# Exploring nanobody substitutions against a VOC domain protein

The target is a VOC domain-containing protein from Hyphomicrobiales: MTLGNHKDAYLTFVQVKERYEGLTYHRCGVGLNHLAFRVEGRDAVDALRAFCLESGIALLYDDRHPFANGGDSHYALYVEDPDRIKVEFVAA

The starting nanobody, numbered sequentially like the target: QVQLQESGGGLVQAGGSLRLSCAASGSLPGILMSGWYRQAPGKEREFVAAIYIGGGLRYADSVKGRFTISRDNAKNTVYLQMNSLKPEDTAVYYCAVLQFGPIITLYWGQGTQVTVSS

This is the structural model for those sequences.
């Protein structure tokens, strides 16, 4: 499975091979910390937060939402995907 | 502008089956997540099922084992197979798609009525 803008970059998602199913990922270890995506404005962040809550998607730092990091100009939502990868949606 | 349209709803007797489809009216590359949600009269909309870009599936406990979500990547269409339907499954069913484009965009369909008679 591939996610990308089809110009310069893309992300590939693959099913873990059976012989590697015992390995664990943690975002505070060596490796990927998180992914960040821009959304269209603060209203889109709010709609995504509502959508994530409705969908049972785990929210991160929600006690500090929408300014959990980056100061008062960084309007963002942070969630965990099903594989515990941190994902950020930031208002453009 | 992309629009989502659900189809396949209708009236069915308890124990019956329906298959819902959710199709986009335009190009919709880069789908991160597709899902089905439902809203019964007088209730808040609730999650039913989702399929993620990596192939992960998730179901609400109330439908697990009876409903199956699937996707036809060639047609950018998501399906919900609903078996062993119960009167409590009566609701308007909505599809939603979270798309990775130039920015991340959330789309909702218009809804299709499912009515399960006892």
């Amino acid at each position: 499975m591939t996610l990308g803008n089809h110009k310069d970059a893309y992300l590939t998602f693959v099913q873990v091979k059976e012989r590697y199913e015992g390995l664990t990922y943690h975002r505070c270890g060596v490796g990927l910390n998180h992914l960040a995506f821009r959304v269209e404005g603060r209203d889109a962040v709010d709609a995504l937060r509502a959508f994530c809550l409705e969908s049972g998607i785990a929210l991160l730092y929600d006690d500090r939402h929408p300014f959990a990091n980056g100061g008062d100009s960084h309007y963002a939502l942070y969630v965990e995907d099903p594989d515990r990868i941190k994902v950020e949606f930031v208002a453009a | 502008q992309v629009q989502l349209q659900e189809s396949g709803g209708g009236l069915v007797q308890a124990g019956g089956s329906l298959r819902l489809s959710c199709a986009a009216s335009g190009s919709l590359p880069g789908i991160l997540m597709s899902g089905w949600y439902r809203q019964a009269p007088g209730k808040e909309r609730e999650f039913v099922a989702a399929i993620y870009i990596g192939g992960g599936l998730r179901y609400a406990d109330s439908v697990k084992g009876r409903f199956t979500i699937s996707r036809d990547n060639a047609k950018n269409t998501v399906y919900l197979q609903m078996n062993s339907l119960k009167p409590e499954d009566t609701a308007v069913y909505y599809c939603a798609v979270l798309q990775f484009g130039p920015i991340i965009t959330l789309y909702w369909g218009q809804g299709t009525q499912v009515t399960v008679s006892s």

All structures and effects here are computed predictions, with no experiment to confirm them.

## G54->S

What does a small polar side chain do in CDR2?

Result: Predicted affinity is essentially unchanged. Serine adds a hydroxyl and restricts the backbone, but neither this design nor the starting nanobody has a reliable binding mode. The start remains the baseline.

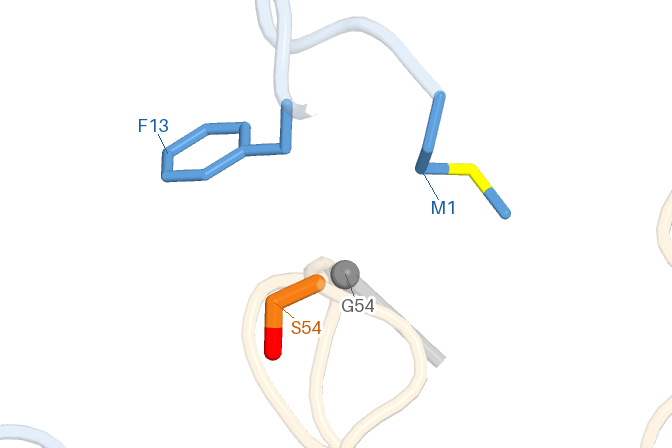
G54->S near target M1 and F13, with the old side chain gray, the new one orange and target residues blue. The close-ups each come from a single predicted structure, whose polar contacts are dashed; the discussion ignores those that don't recur across predictions.

## G30->S

How does the same substitution fare in CDR1?

Result: It ranks about level with the baseline. Where glycine had no dependable contacts, S30 rests against target L3 and hydrogen bonds to target H6 and the backbone of target G4. These contacts bring no clear predicted gain, and glycine stays.

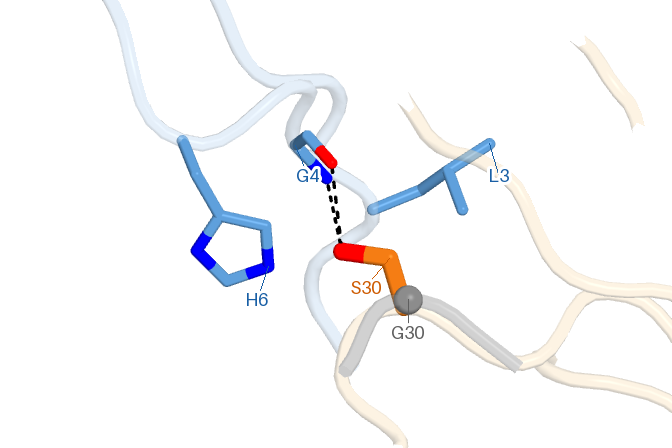
G30->S with target L3, G4 and H6.

## G30->P and L106->Y

What happens with proline in CDR1 and tyrosine in CDR3?

Result: The design is predicted to bind more weakly. Proline stiffens the backbone, and tyrosine is larger and more polar than leucine. With the placement uncertain before and after, contacts cannot assign the loss to either.

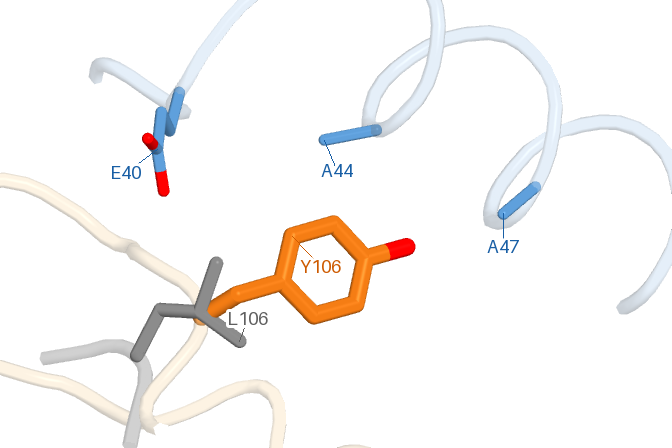
L106->Y near target E40, A44 and A47, with the binders superimposed.

## Y52->S and I104->L

What comes of removing a CDR2 ring while reshaping a CDR3 side chain?

Result: Predicted affinity is lower, so both are dropped. Serine gives up much of tyrosine's surface, while leucine only moves isoleucine's branch point. The first is the bigger chemical change, but no trustworthy contacts identify the cause.

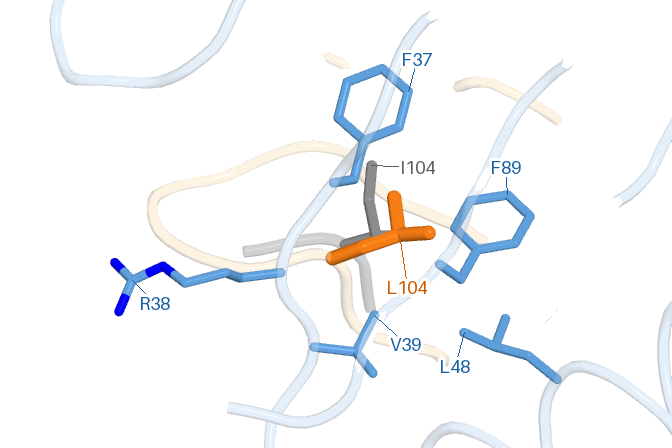
I104->L near target F37, R38, V39, L48 and F89.

## F100->I

Does it matter whether CDR3 position 100 is aromatic or aliphatic?

Result: The ranking hardly moves. The side chain stays hydrophobic and the binding mode stays unresolved. The baseline keeps phenylalanine.

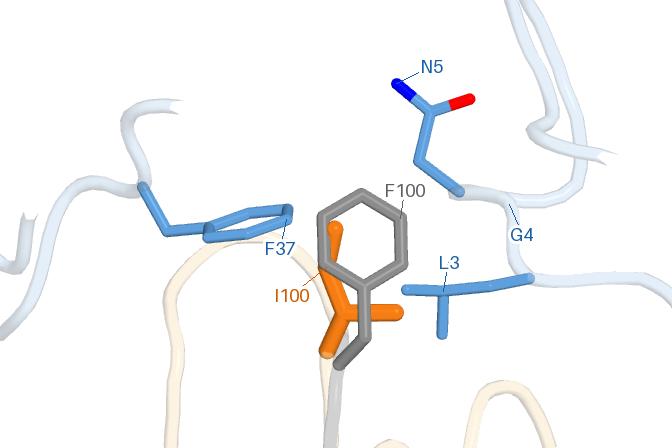
F100->I near target L3, G4, N5 and F37.

## M33->D

How is a negative charge received in CDR1?

Result: This substitution is expected to reduce affinity and is discarded. Aspartate is shorter than methionine and costly to remove from water. That could matter if position 33 faces a nonpolar surface, though neither model is firm enough to say.

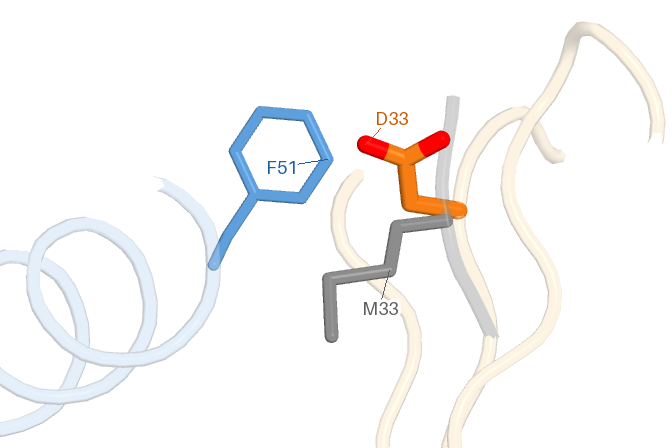
M33->D near target F51, with the binders superimposed.

## I104->F and L106->A

What if CDR3 gains bulk at one position and loses it at another?

Result: The pair ranks worse than the baseline. Phenylalanine needs more room, and alanine offers less hydrophobic surface. Either might hurt, but there is no settled interface to distinguish them.

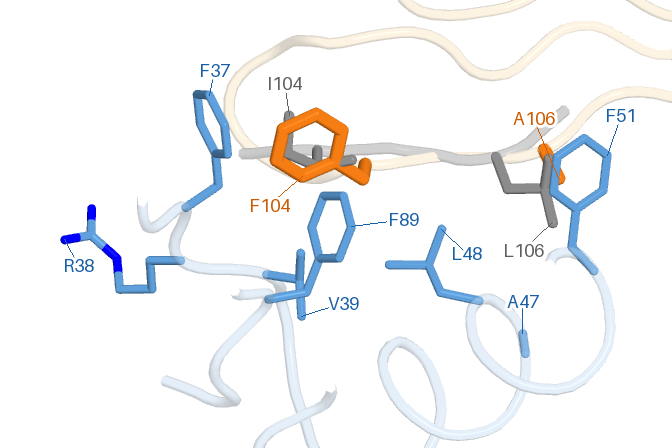
I104->F and L106->A near target F37, V39, L48, F51 and F89.

## L32->M and I53->Y

What do a flexible CDR1 side chain and a new CDR2 ring contribute?

Result: Predicted affinity stays about the same. Methionine preserves the nonpolar character of position 32, and tyrosine adds a ring and hydroxyl at 53. The nanobody still has no well-defined position on the target, and neither is kept.

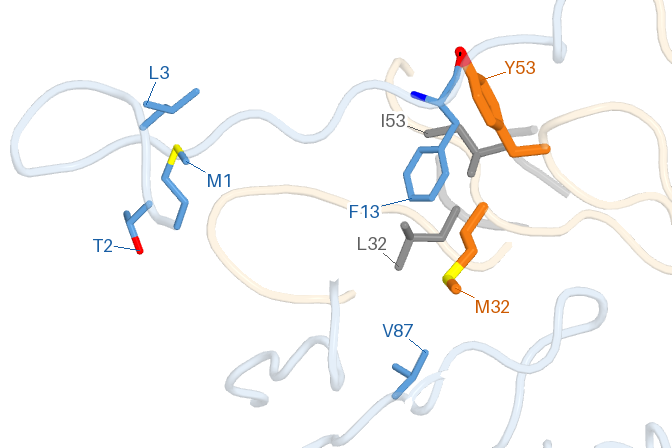
L32->M and I53->Y near target M1, T2, L3, F13 and V87.

## G54->Y and I103->L

How does a large CDR2 residue combine with a conservative CDR3 swap?

Result: The design ranks alongside the baseline, which stands. Tyrosine adds considerable bulk and leucine adds none, but the docking remains too uncertain to give either a partner.

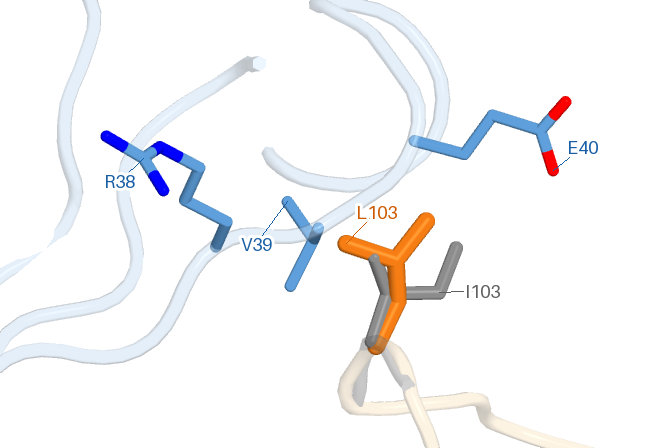
I103->L near target R38, V39 and E40.

## Y52->M and I104->Y

What follows when CDR2 loses a tyrosine and CDR3 gains one?

Result: Weaker binding is predicted, with no reliable contacts to explain it. Both designs that remove the ring at 52 have now lost ground, but both also change 104, so the effects cannot be separated.

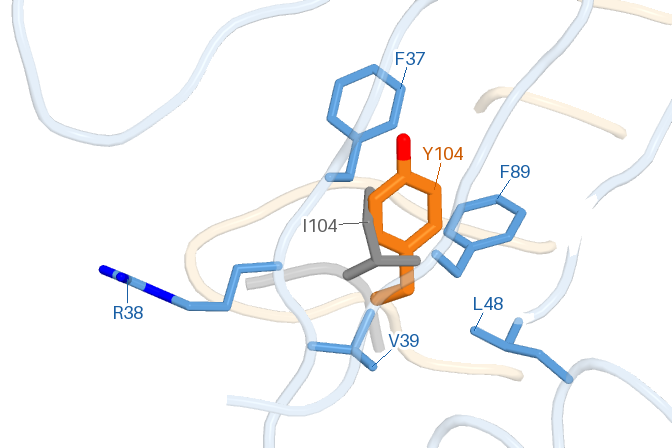
I104->Y near target F37, R38, V39, L48 and F89.

## G54->D and L106->S

What is the effect of making CDR2 and CDR3 more polar?

Result: Predicted affinity decreases, and the start is still the baseline. The binding mode remains unclear. Every design replacing L106 has ranked worse, which suggests leucine is useful there, although each includes a second substitution.

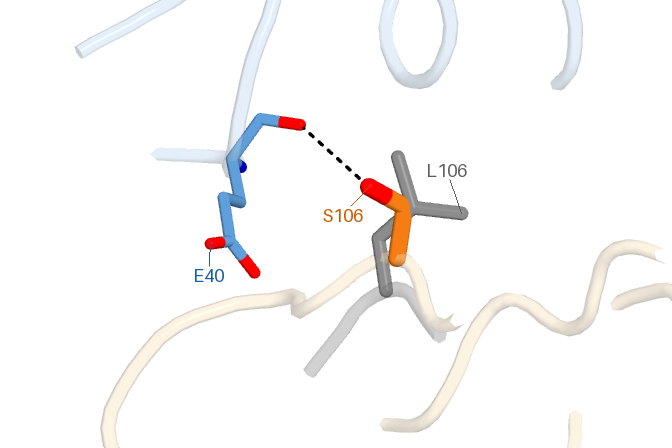
L106->S near target E40, with the binders superimposed.

## I53->W and G54->A

What do tryptophan and alanine do side by side in CDR2?

Result: The design is predicted to bind more tightly and becomes the baseline. A well-defined interface replaces the uncertain one. W53 lies against target I57 and the strand residues V79, E80, D81, I85 and V87, hydrogen bonding to D81 and the backbone of I85. Binder A54 touches target F13, D83 and I85, and its backbone hydrogen bonds to target D81.

Tryptophan's broad ring and NH group plausibly suit this mix of nonpolar and polar partners, with alanine fitting compactly beside it. Neither is tested alone, so the credit is shared.

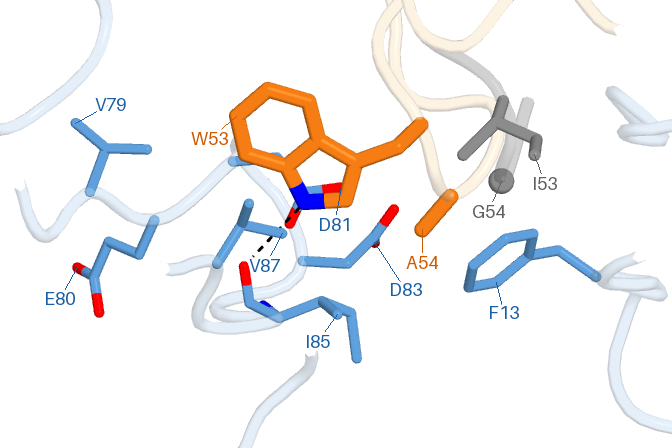
I53->W and G54->A with target F13, V79, D81, D83, I85 and V87, with the binders superimposed.

## A96->E

How does glutamate behave at the base of CDR3?

Result: Predicted affinity falls sharply, so alanine stays. Binder A96 sits against F51 on a target helix, whereas the glutamate design has no convincing placement. A longer, charged side chain probably cannot be accommodated against that nonpolar ring.

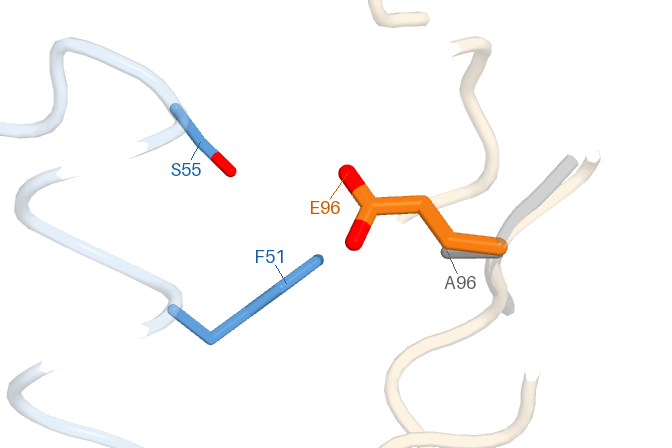
A96->E near target F51 and S55, with the binders superimposed.

## I104->T

What changes when a CDR3 isoleucine becomes threonine?

Result: The substitution is expected to enhance affinity and joins the baseline. I104 touched target F37, V39 and F89. T104 gives up that packing but keeps the backbone-to-backbone hydrogen bond with target R38, while binder L32 gains contact with target L3.

Lost packing does not explain a gain. Threonine is smaller and still branches near the backbone, so it may favor strand pairing with less crowding. That would fit the poorer designs carrying leucine, phenylalanine or tyrosine here, though all had other changes.

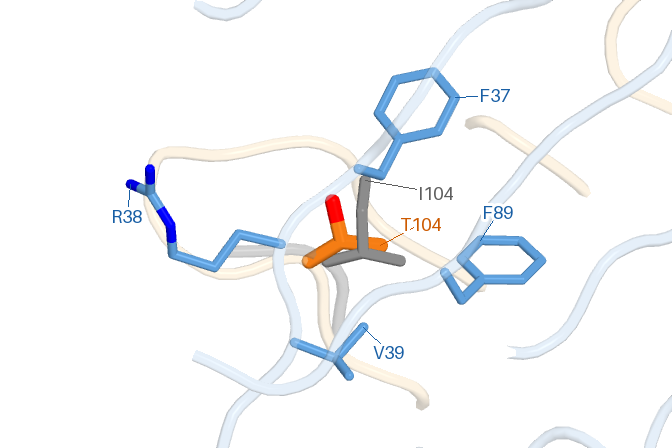
I104->T with target F37, R38, V39 and F89.

## Y52->F and F100->G

What happens without a CDR2 hydroxyl and a CDR3 ring?

Result: Predicted affinity is little changed, and the baseline holds. F52 keeps tyrosine's contacts with target I57, D81 and P82 but loses the hydrogen bond to the backbone of target S55. G100 has no lasting contact, where phenylalanine reached target L3, G4, N5 and F37.

Elsewhere, binder T104 gains target V39 and F89, while binder W53 loses target I57. The changes may offset each other, or the hydroxyl and ring may contribute little.

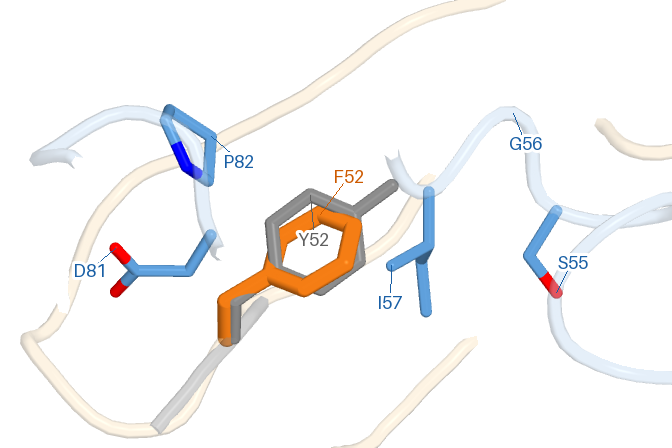
Y52->F with target S55, G56, I57, D81 and P82.

## G30->N and G56->S

How do polar residues fare in place of glycines in CDR1 and CDR2?

Result: Predicted affinity is higher, and both are carried forward. Binder G30 only grazed target L3 and G4, whereas N30 rests on G4 and hydrogen bonds to its backbone. Binder G56 just brushed target D83, whereas S56 hydrogen bonds to it and touches target P82.

Binder A54, R58 and T104 pick up target I85, P82 and V39, respectively, while binder L32 loses target L3 and R58 loses target G56. The new hydrogen bonds plausibly help, but their shares are unknown, and serine's bonds at position 30 earlier brought no predicted gain.

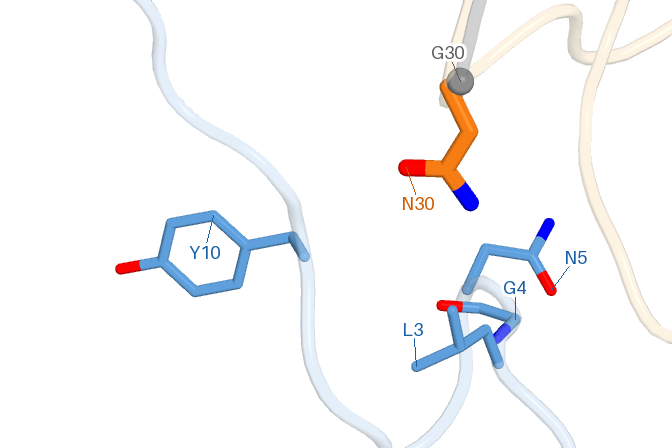
G30->N with target L3, G4, N5 and Y10.

## L98->I and F100->I

What do two isoleucines do in CDR3?

Result: The design ranks better and becomes the baseline. I98 retains leucine's contacts with target L48 and F89 and adds target F51. I100 keeps target F37 but loses target L3, and binder T104 loses target V39.

Isoleucine's shape may fit the hydrophobic patch between helix and strand more closely. F100->I alone was neutral, but in a nanobody with no settled binding mode, so that does not establish I98 as the cause.

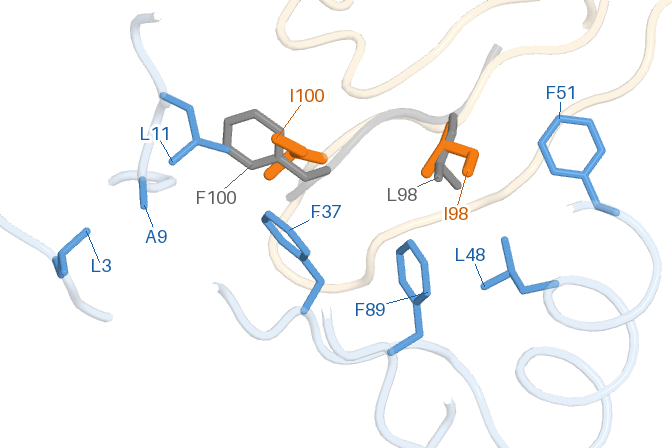
L98->I and F100->I with target L3, F37, L48, F51 and F89.

## I98->R

How does arginine compare at this CDR3 position?

Result: The design is predicted to bind much more weakly and is rejected. Isoleucine's contacts with target L48, F51 and F89 give way to an unresolved binding mode. This patch takes leucine or isoleucine, but probably offers neither room nor a compensating partner for a long, charged side chain.

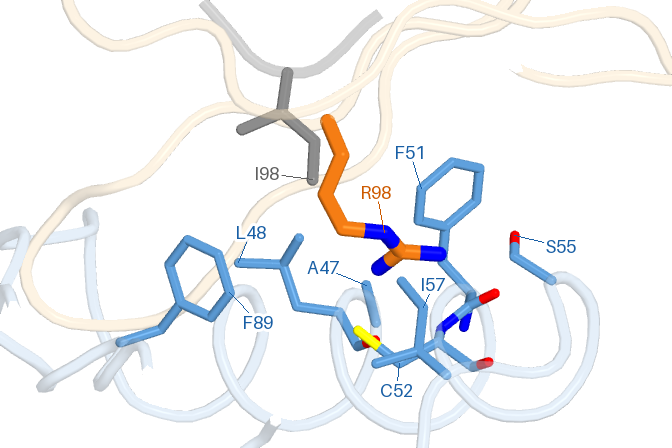
I98->R near target L48, F51, I57 and F89, with the binders superimposed.

## The resulting nanobody

The best design combines G30->N, I53->W, G54->A, G56->S, L98->I, F100->I and I104->T. It ranks far better than the start, and its interface is predicted with confidence.

Its sequence is: QVQLQESGGGLVQAGGSLRLSCAASGSLPNILMSGWYRQAPGKEREFVAAIYWAGSLRYADSVKGRFTISRDNAKNTVYLQMNSLKPEDTAVYYCAVIQIGPITTLYWGQGTQVTVSS

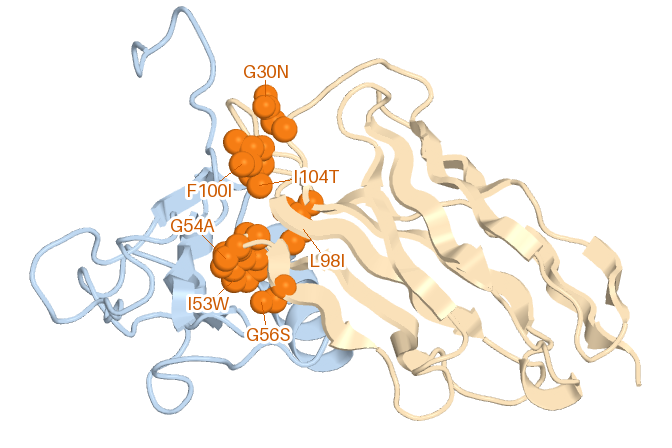
The whole complex, with the target pale blue, the binder pale orange and side chains that differ from the start as orange spheres.

## What this target wants

The predictions favor nonpolar cover around target L48, F51 and F89. Binder position 96 suits a small residue such as alanine, and 98 a branched hydrophobe. Binder L106 also covers target L48 and F51, while M33 and framework Y37 and W108 surround target F51. At the polar rim, binder Y37 hydrogen bonds to target S55 and binder R45 forms a salt bridge with target E54, although neither position was varied.

In CDR2, the predictions favor tryptophan at 53 against target V79, I85 and V87, paired with alanine at 54. An aromatic ring at 52 meets target I57 and P82, and serine at 56 offers a hydroxyl to target D83.

Along the target's F37 to V39 strand, compact threonine at binder 104 is preferred, with its backbone bonded to target R38. Binder position 100 appears more forgiving. N30 arrives in a favorable pair but has no steady contact in the final model, so its role is uncertain.

The clearest thing to avoid is charge against the hydrophobic patch. Glutamate at binder 96 and arginine at 98 each cause a large predicted loss, and aspartate at 33 is also unfavorable. Paired substitutions give weaker grounds to avoid bulk at 104, removing the ring at 52 or replacing L106.